Gar1, an H/ACA RNA-protein complex protein from the TACK group of archaea, poses a problem of mixed chemistry. At this site, its strands carry aromatic and aliphatic side chains beside charged ones, and the adjoining loops are rich in serine. A binder has to cover the greasy parts without stranding polar groups away from water.

The target sequence is: MESKPRLGAALHVSSSSGNLILKAEGKIRIGDAVYDGDGAKVGTVFDIFGPVSTPFVSVKPRVNAPERYVGAPLFSSRGRG

The starting design is a helical minibinder of 88 residues: SLEEKYIRFLKEMPPKTIAEIAKGMSKEEKVFMMEVALENMSLNDLVELVGELVKSDPEMKKILEEFSKEPKTKSKVAIIEKRIKELQ

Modelled complex:
């Protein structure tokens, strides 16, 4: 019995890296797999950055046209908490 | 490092989004972010970012004024301020 914890909603695709950027809402580690609401893999966590009080996540996409996920919730491979 | 996390933040986020997030930052965080930006960003990127920051946040404007008085940063701040004025 597993559910994937919510990482946050995708805010935009970075023009500098091509990665999906989201505000971190849960536990996350570099290298974690990232999924959409249907359980399909979207990419992997590339970096965690920004102010200590307001961390952001860069996700390297493994899907075409990652901009389609902007505004959508994303979920991590880690179900333990 | 904290500096590296801010360098990435400044690079990956749109200037208007940075300015909105910055409104919720402490004065200490704003000073540090401005210092990192002045040390690490190109002039063109700085003009865009600083323009958004000072437009939306009076505290950030005062912080920029303090950097304009510091020997290490005053020349760069003067150039940035001139460029912002030229865009108005």
């Amino acid at each position: 019995m597993e559910s994937k914890p919510r990482l946050g909603a995708a805010l935009h695709v970075s023009s500098s890296s091509g990665n999906l950027i989201l505000k971190a809402e849960g536990k996350i580690r570099i290298g974690d797999a990232v999924y959409d609401g249907d359980g399909a893999k979207v990419g992997t966590v590339f970096d965690i950055f920004g102010p200590v009080s307001t961390p952001f996540v860069s996700v390297k996409p493994r899907v075409n046209a990652p901009e389609r996920y902007v505004g959508a919730p994303l979920f991590s491979s880690r179900g333990r908490g | 490092s904290l500096e590296e996390k801010y360098i990435r933040f400044l690079k990956e986020m749109p200037p208007k989004t940075i300015a909105e997030i910055a409104k919720g930052m402490s004065k200490e965080e704003k000073v540090f972010m401005m210092e990192v930006a002045l040390e690490n960003m190109s002039l063109n990127d700085l003009v865009e970012l600083v323009g958004e920051l000072v437009k939306s946040d009076p505290e950030m404007k005062k912080i920029l004024e303090e950097f304009s008085k510091e020997p290490k940063t005053k020349s760069k701040v003067a150039i940035i301020e001139k460029r912002i004025k030229e865009l108005q």

All structures and binding effects here are computed, not measured. Each round edits the best binder so far, called the reference.

## Round 1: Leu2 and Glu29

The binder gets phenylalanine in place of Leu2, which grazes target Val52, and glutamine in place of Glu29, which hydrogen-bonds to target Ser53. Predicted binding is reduced. No reliable bound structure emerges, and the two edits' effects cannot be separated.

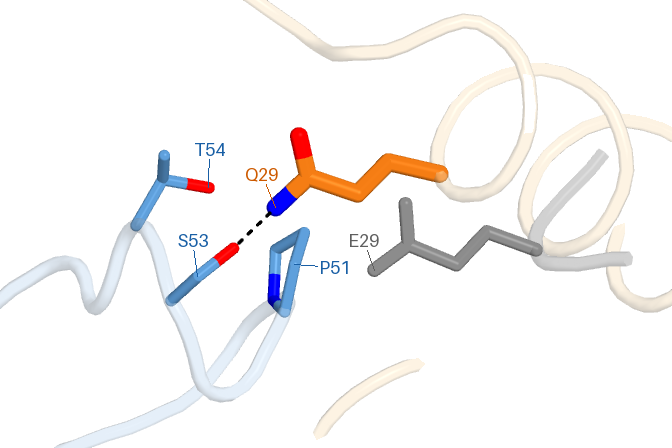
Glutamine (orange) in place of binder Glu29 (gray), with target Pro51, Ser53 and Thr54 in blue. These views use one predicted model apiece and draw its polar contacts as dashes; the discussion ignores those that don't recur across predictions.

## Round 2: Arg8, Phe9, Met13 and Pro14

Lysine goes in place of Arg8, methionine in place of Phe9, and arginine in place of both Met13 and Pro14. Arg8 forms a salt bridge with target Asp47, while the others together cover target His12, Ile21, Phe49, Gly50, Pro51 and Phe56. The variant scores below the reference, with no convincing placement on Gar1. Adding charge over a largely nonpolar patch is one plausible cost.

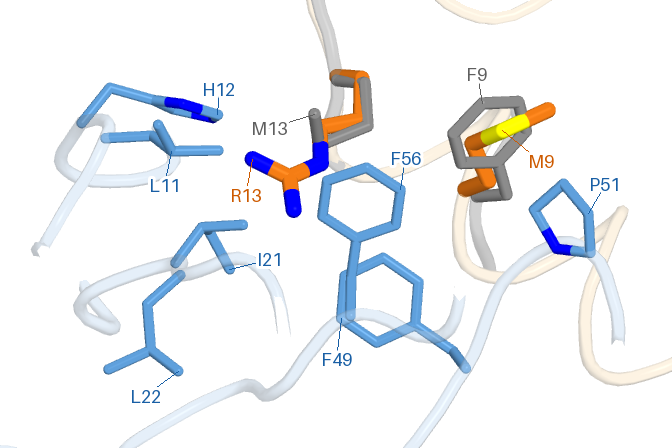
Arginine in place of Met13 and methionine in place of Phe9, overlaid on the earlier pose near target His12, Phe49 and Phe56.

## Round 3: Lys5 and Glu29

Arginine in place of Lys5 comes with alanine in place of Glu29. The lysine touches target Ile48, Phe49 and Gly50, and the glutamate bonds to target Ser53. Predicted binding is essentially unchanged, so the reference stays. Ala29 has no stable partner, while Arg5 hydrogen-bonds to the target backbone at Gly50 and Pro51, possibly compensating.

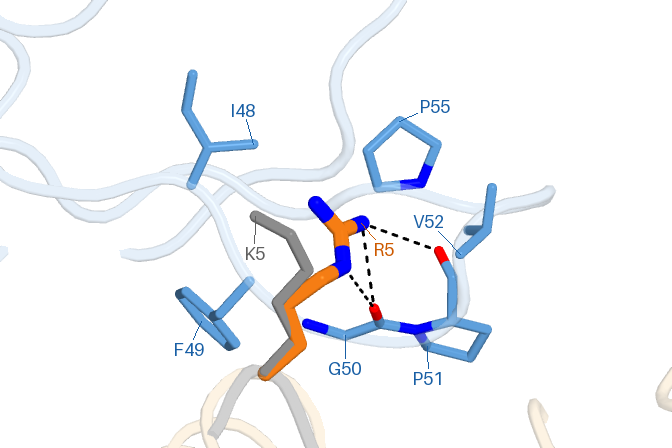
Arginine in place of Lys5, beside target Ile48, Phe49, Gly50 and Pro51.

## Round 4: Pro14 and Glu29

Alanine goes in place of both Pro14, a loop residue resting on target His12, and Glu29, the partner of target Ser53. Predicted binding is reduced, and the complex is uncertain. Losing the proline may loosen the loop, or Ala29 may be costly without Arg5.

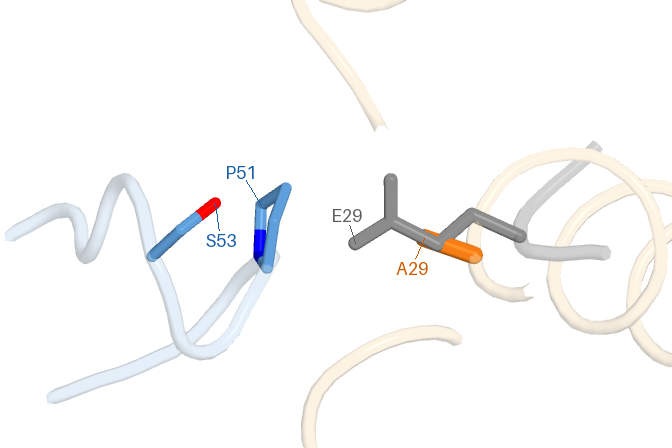
Alanine in place of Glu29, near target Pro51 and Ser53.

## Round 5: Gly24

The second helix receives glutamate in place of Gly24, which has no lasting contact with Gar1. Predicted binding is improved, and this becomes the reference. Glu24 has no stable partner here either, so contacts do not explain the gain. Glutamate favors helices more than glycine does and may steady this one.

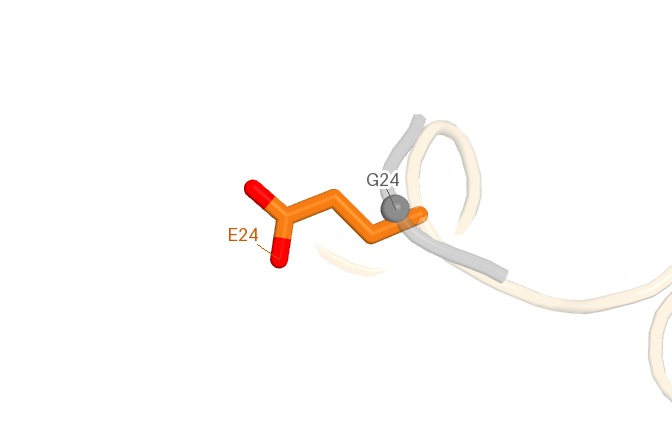
Glutamate in place of Gly24, with no target residue near enough to draw.

## Round 6: Leu2 and Met25

The edits are histidine in place of Leu2 and phenylalanine in place of Met25, residues that brush target Val52 and Pro51, respectively. This pair scores below the reference. Its bound arrangement is unresolved, so a poor fit of the rings is only a guess.

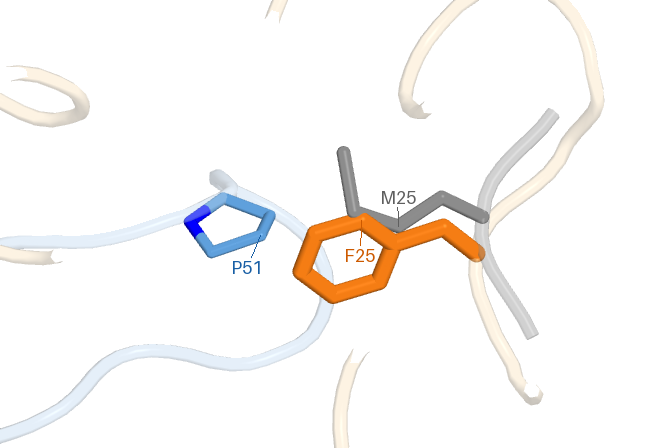
Phenylalanine in place of Met25, beside target Pro51.

## Round 7: Met13

Asparagine goes in place of Met13, which reaches from a loop onto target His12, Ile21, Phe49 and Phe56. Predicted binding is reduced. Asn13 hydrogen-bonds to His12, and binder Glu24 gains a salt bridge to target Lys23, but these apparently fail to repay the lost nonpolar packing.

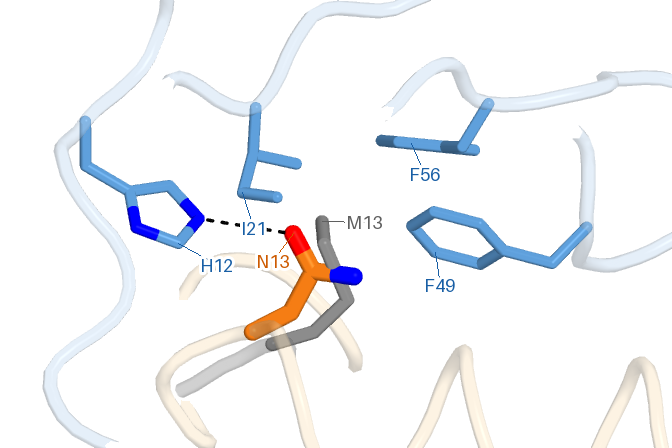
Asparagine in place of Met13, with target His12, Ile21, Phe49 and Phe56.

## Round 8: Met13, Thr17, Ile21 and Ile80

Asparagine in place of Met13 returns, with isoleucine in place of Thr17, threonine in place of Ile21 and valine in place of Ile80. Binder Met13 covers the nonpolar patch and binder Ile21 touches target Phe56, while the other two have no regular contact. Predicted binding is greatly improved, and all four edits carry forward.

Ile17 now lies against target His12 and Phe56. Asn13 bonds to His12 and, like Thr21, touches Phe56. Binder Glu24 reaches target Lys23 and Thr54, although binder Glu12 loses its bond to target Ser16. Ile17 may supply the packing that Asn13 gives up, but no single edit can be credited.

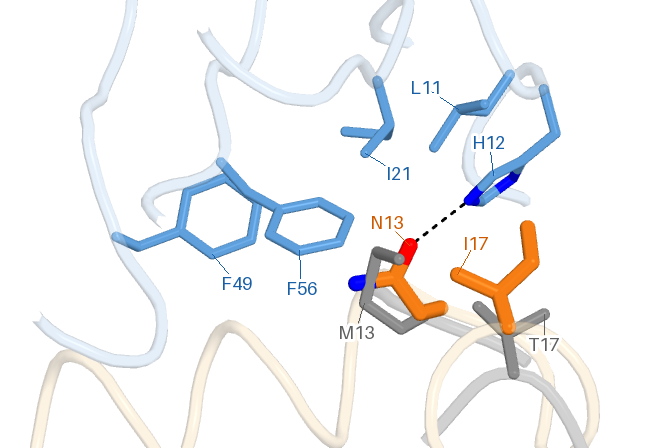
Asparagine in place of Met13 and isoleucine in place of Thr17, near target Leu11, His12 and Phe56.

## Round 9: Glu24, Ser26, Glu48 and Leu64

This round puts serine in place of Glu24, threonine in place of Ser26, aspartate in place of Glu48 and phenylalanine in place of Leu64. Only Glu24 engages the target, at Lys23 and Thr54. The variant scores about level with the reference and is not kept. Ser24 merely skims target Ser53 and Thr54, while binder Glu12 regains target Ser16. The salt bridge therefore seems dispensable.

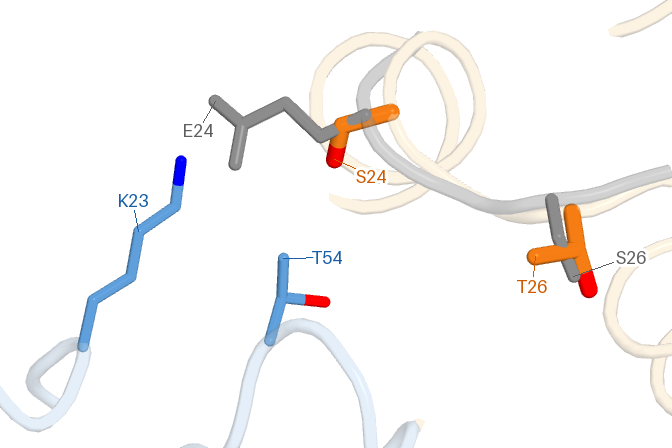
Serine in place of Glu24 and threonine in place of Ser26, with target Lys23 and Thr54.

## Round 10: Leu10 and Glu70

Phenylalanine goes in place of Leu10 in the first helix, and lysine in place of Glu70 in a loop. Neither original consistently touches Gar1. The pair scores above the reference and replaces it. The new residues make no lasting target contact either, leaving the gain unexplained.

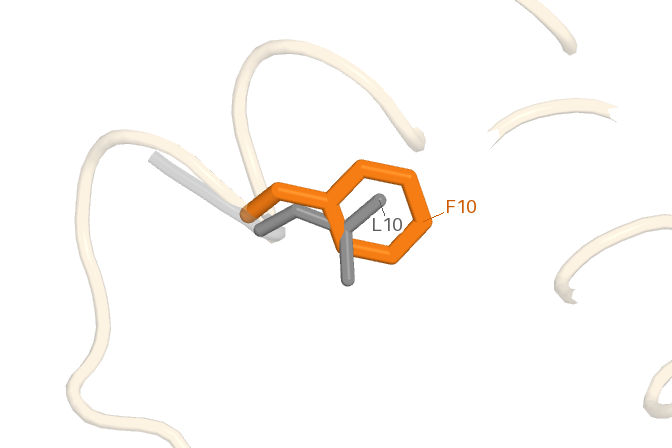
Phenylalanine in place of Leu10, with no target residue within drawing range.

## Round 11: Tyr6, Lys11, Glu12 and Asn13

The binder takes arginine in place of Tyr6, alanine in place of Lys11, lysine in place of Glu12 and aspartate in place of Asn13. In that order, the originals meet target Pro51, Ser16, a serine cluster, and His12 with Phe56. Predicted binding is sharply reduced, and no dependable complex appears. Every edit alters charge at the interface, so any could contribute.

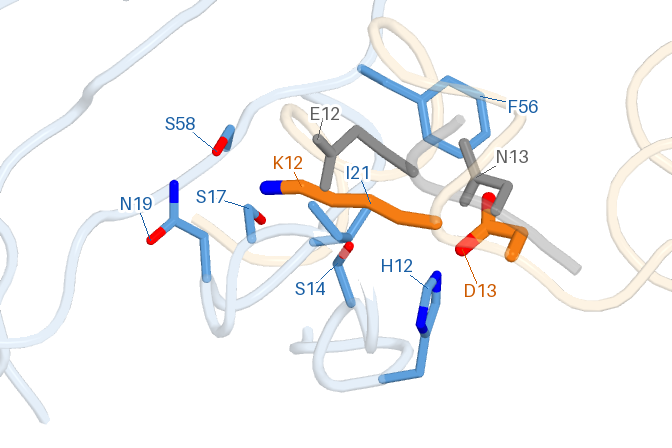
Lysine in place of Glu12 and aspartate in place of Asn13, overlaid on the earlier pose near target His12, Ser14, Ser17 and Phe56.

## Round 12: Leu2, Asn13, Thr21 and Glu24

Here glutamine stands in place of Leu2, alanine in place of Asn13, isoleucine in place of Thr21 and glycine in place of Glu24. Leu2 grazes target Val52, and the rest span target His12, Lys23, Thr54 and Phe56. The result scores far below the reference and cannot be placed reliably. Losing the Asn13 hydrogen bond and restoring a flexible glycine may both hurt.

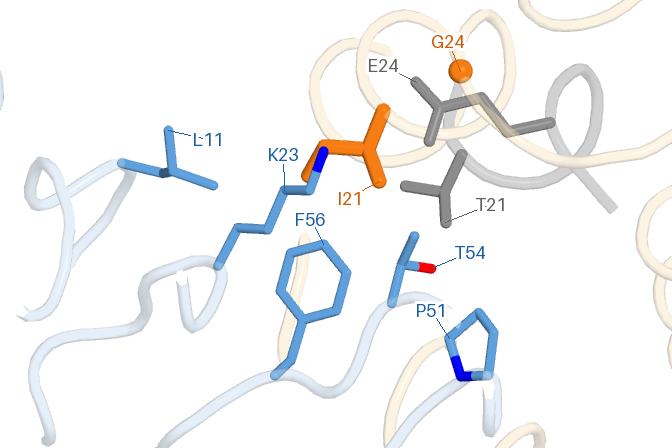
Isoleucine in place of Thr21 and glycine in place of Glu24, with target Lys23, Thr54 and Phe56.

## Round 13: Glu12

Lysine in place of Glu12 is now tried alone. The glutamate hydrogen-bonds to target Ser14, Ser16 and Ser17, has a backbone hydrogen bond with target His12 and leans on target Phe49. Predicted binding is greatly reduced, with no trustworthy pose. A carboxylate can accept hydrogen bonds from several hydroxyls at once, a role that the longer, positive lysine probably cannot fill.

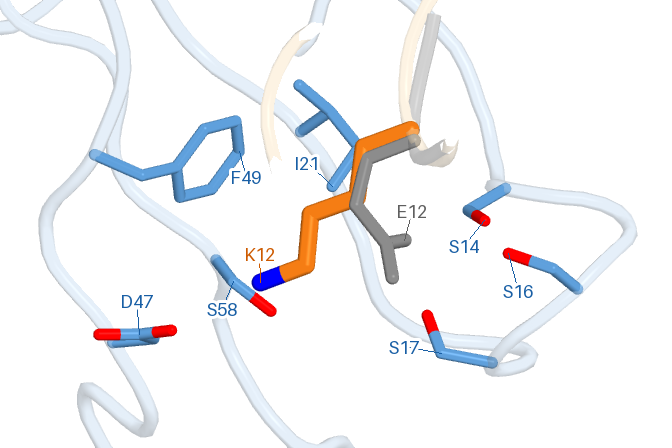
Lysine in place of Glu12, overlaid on the earlier pose beside target Ser14, Ser16 and Ser17.

## Round 14: Phe9 and Ile17

Glutamine goes in place of Phe9, which covers target Phe49, Gly50, Pro51 and Phe56, and valine in place of Ile17, which meets target Leu11, His12 and Phe56. This variant scores far below the reference. Gln9 loses Pro51, Val17 keeps only Phe56, and binder Lys11 no longer rests on target Ser16. Thinner nonpolar coverage is the likely cause, though each edit's share is unknown.

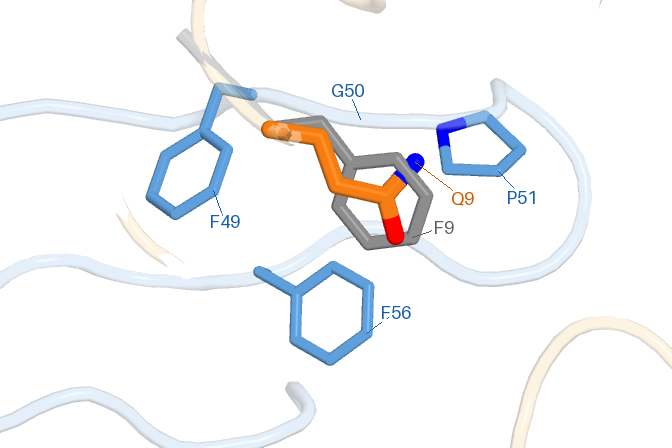
Glutamine in place of Phe9, against target Phe49, Gly50, Pro51 and Phe56.

## Round 15: Lys5

The sole edit is arginine in place of Lys5, which lies on target Phe49 and shares a backbone hydrogen bond with target Gly50. Predicted binding is about unchanged, and the lysine stays. Arg5 adds bonds to the target backbone at Gly50 and Pro51 and touches target Val52, while binder Glu29 loses its bond to the backbone of target Ser53. Extra contacts need not bring a net gain.

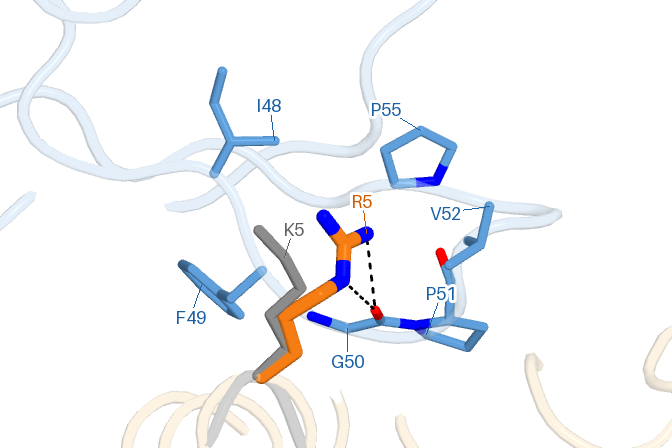
Arginine in place of Lys5, along target Phe49, Gly50, Pro51 and Val52.

## Round 16: Glu29

The third helix gets leucine in place of Glu29, which hydrogen-bonds to the side chain and backbone of target Ser53. Predicted binding is heavily reduced, and the pose is unclear. Because alanine is tolerated alongside Arg5 in round 3, lost bonds may be only part of the reason. A bulky, greasy group may also suit this polar loop poorly.

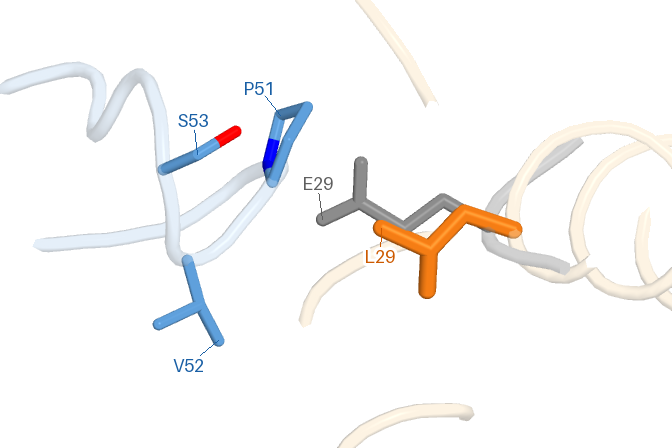
Leucine in place of Glu29, near target Pro51, Val52 and Ser53.

## Round 17: Asn13, Ile17, Thr21 and Glu24

Phenylalanine in place of Asn13 joins three reversions: threonine in place of Ile17, isoleucine in place of Thr21 and glycine in place of Glu24. The outgoing residues together contact target Leu11, His12, Lys23, Thr54 and Phe56. The variant scores far below the reference.

Phe13 spreads over target Leu11, His12, Ile21, Phe49 and Phe56, but Thr17 and Gly24 disengage. Binder Lys11 also loses target Ser16, and binder Glu12 loses target Ser17. One large ring apparently cannot replace these distributed contacts.

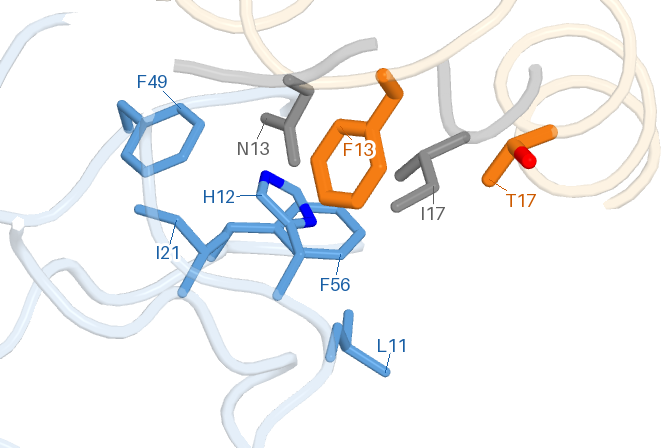
Phenylalanine in place of Asn13 and threonine in place of Ile17, with target Leu11, His12, Ile21, Phe49 and Phe56.

## What Gar1 wants from a binder

The best design comes from round 10, with predicted binding far above that of the start: SLEEKYIRFFKENPPKIIAETAKEMSKEEKVFMMEVALENMSLNDLVELVGELVKSDPEMKKILEEFSKKPKTKSKVAIVEKRIKELQ

Its new residues are Phe10, Asn13, Ile17, Thr21, Glu24, Lys70 and Val80.

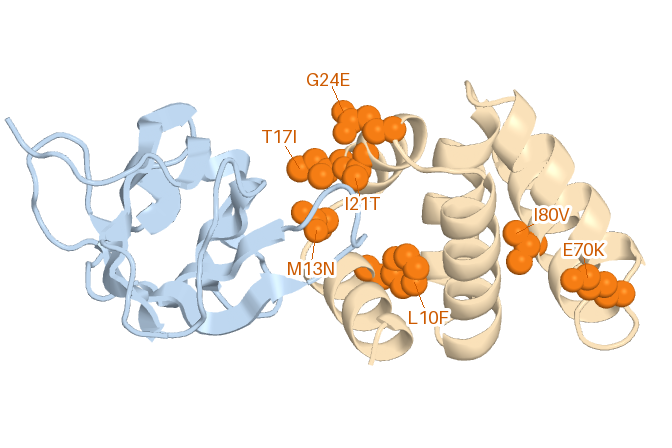
The final complex, with the target pale blue, the binder pale orange and side chains changed from the start as orange spheres.

The predictions favor nonpolar cover for target Phe49, Pro51 and Phe56, supplied by an aromatic ring at binder position 9 and isoleucine at 17. Polar partners surround this center: binder Glu12 for the target's serine cluster, Glu29 for target Ser53, and Arg8, never edited alone, for target Asp47. Binder Asn13 suits target His12, but is favored only together with its round 8 companions. At binder position 24, glutamate is preferred to glycine, though its salt bridge seems optional, and position 5 accepts lysine or arginine.

The models disfavor lysine at binder position 12, leucine at 29, and giving up central nonpolar packing without replacing it nearby.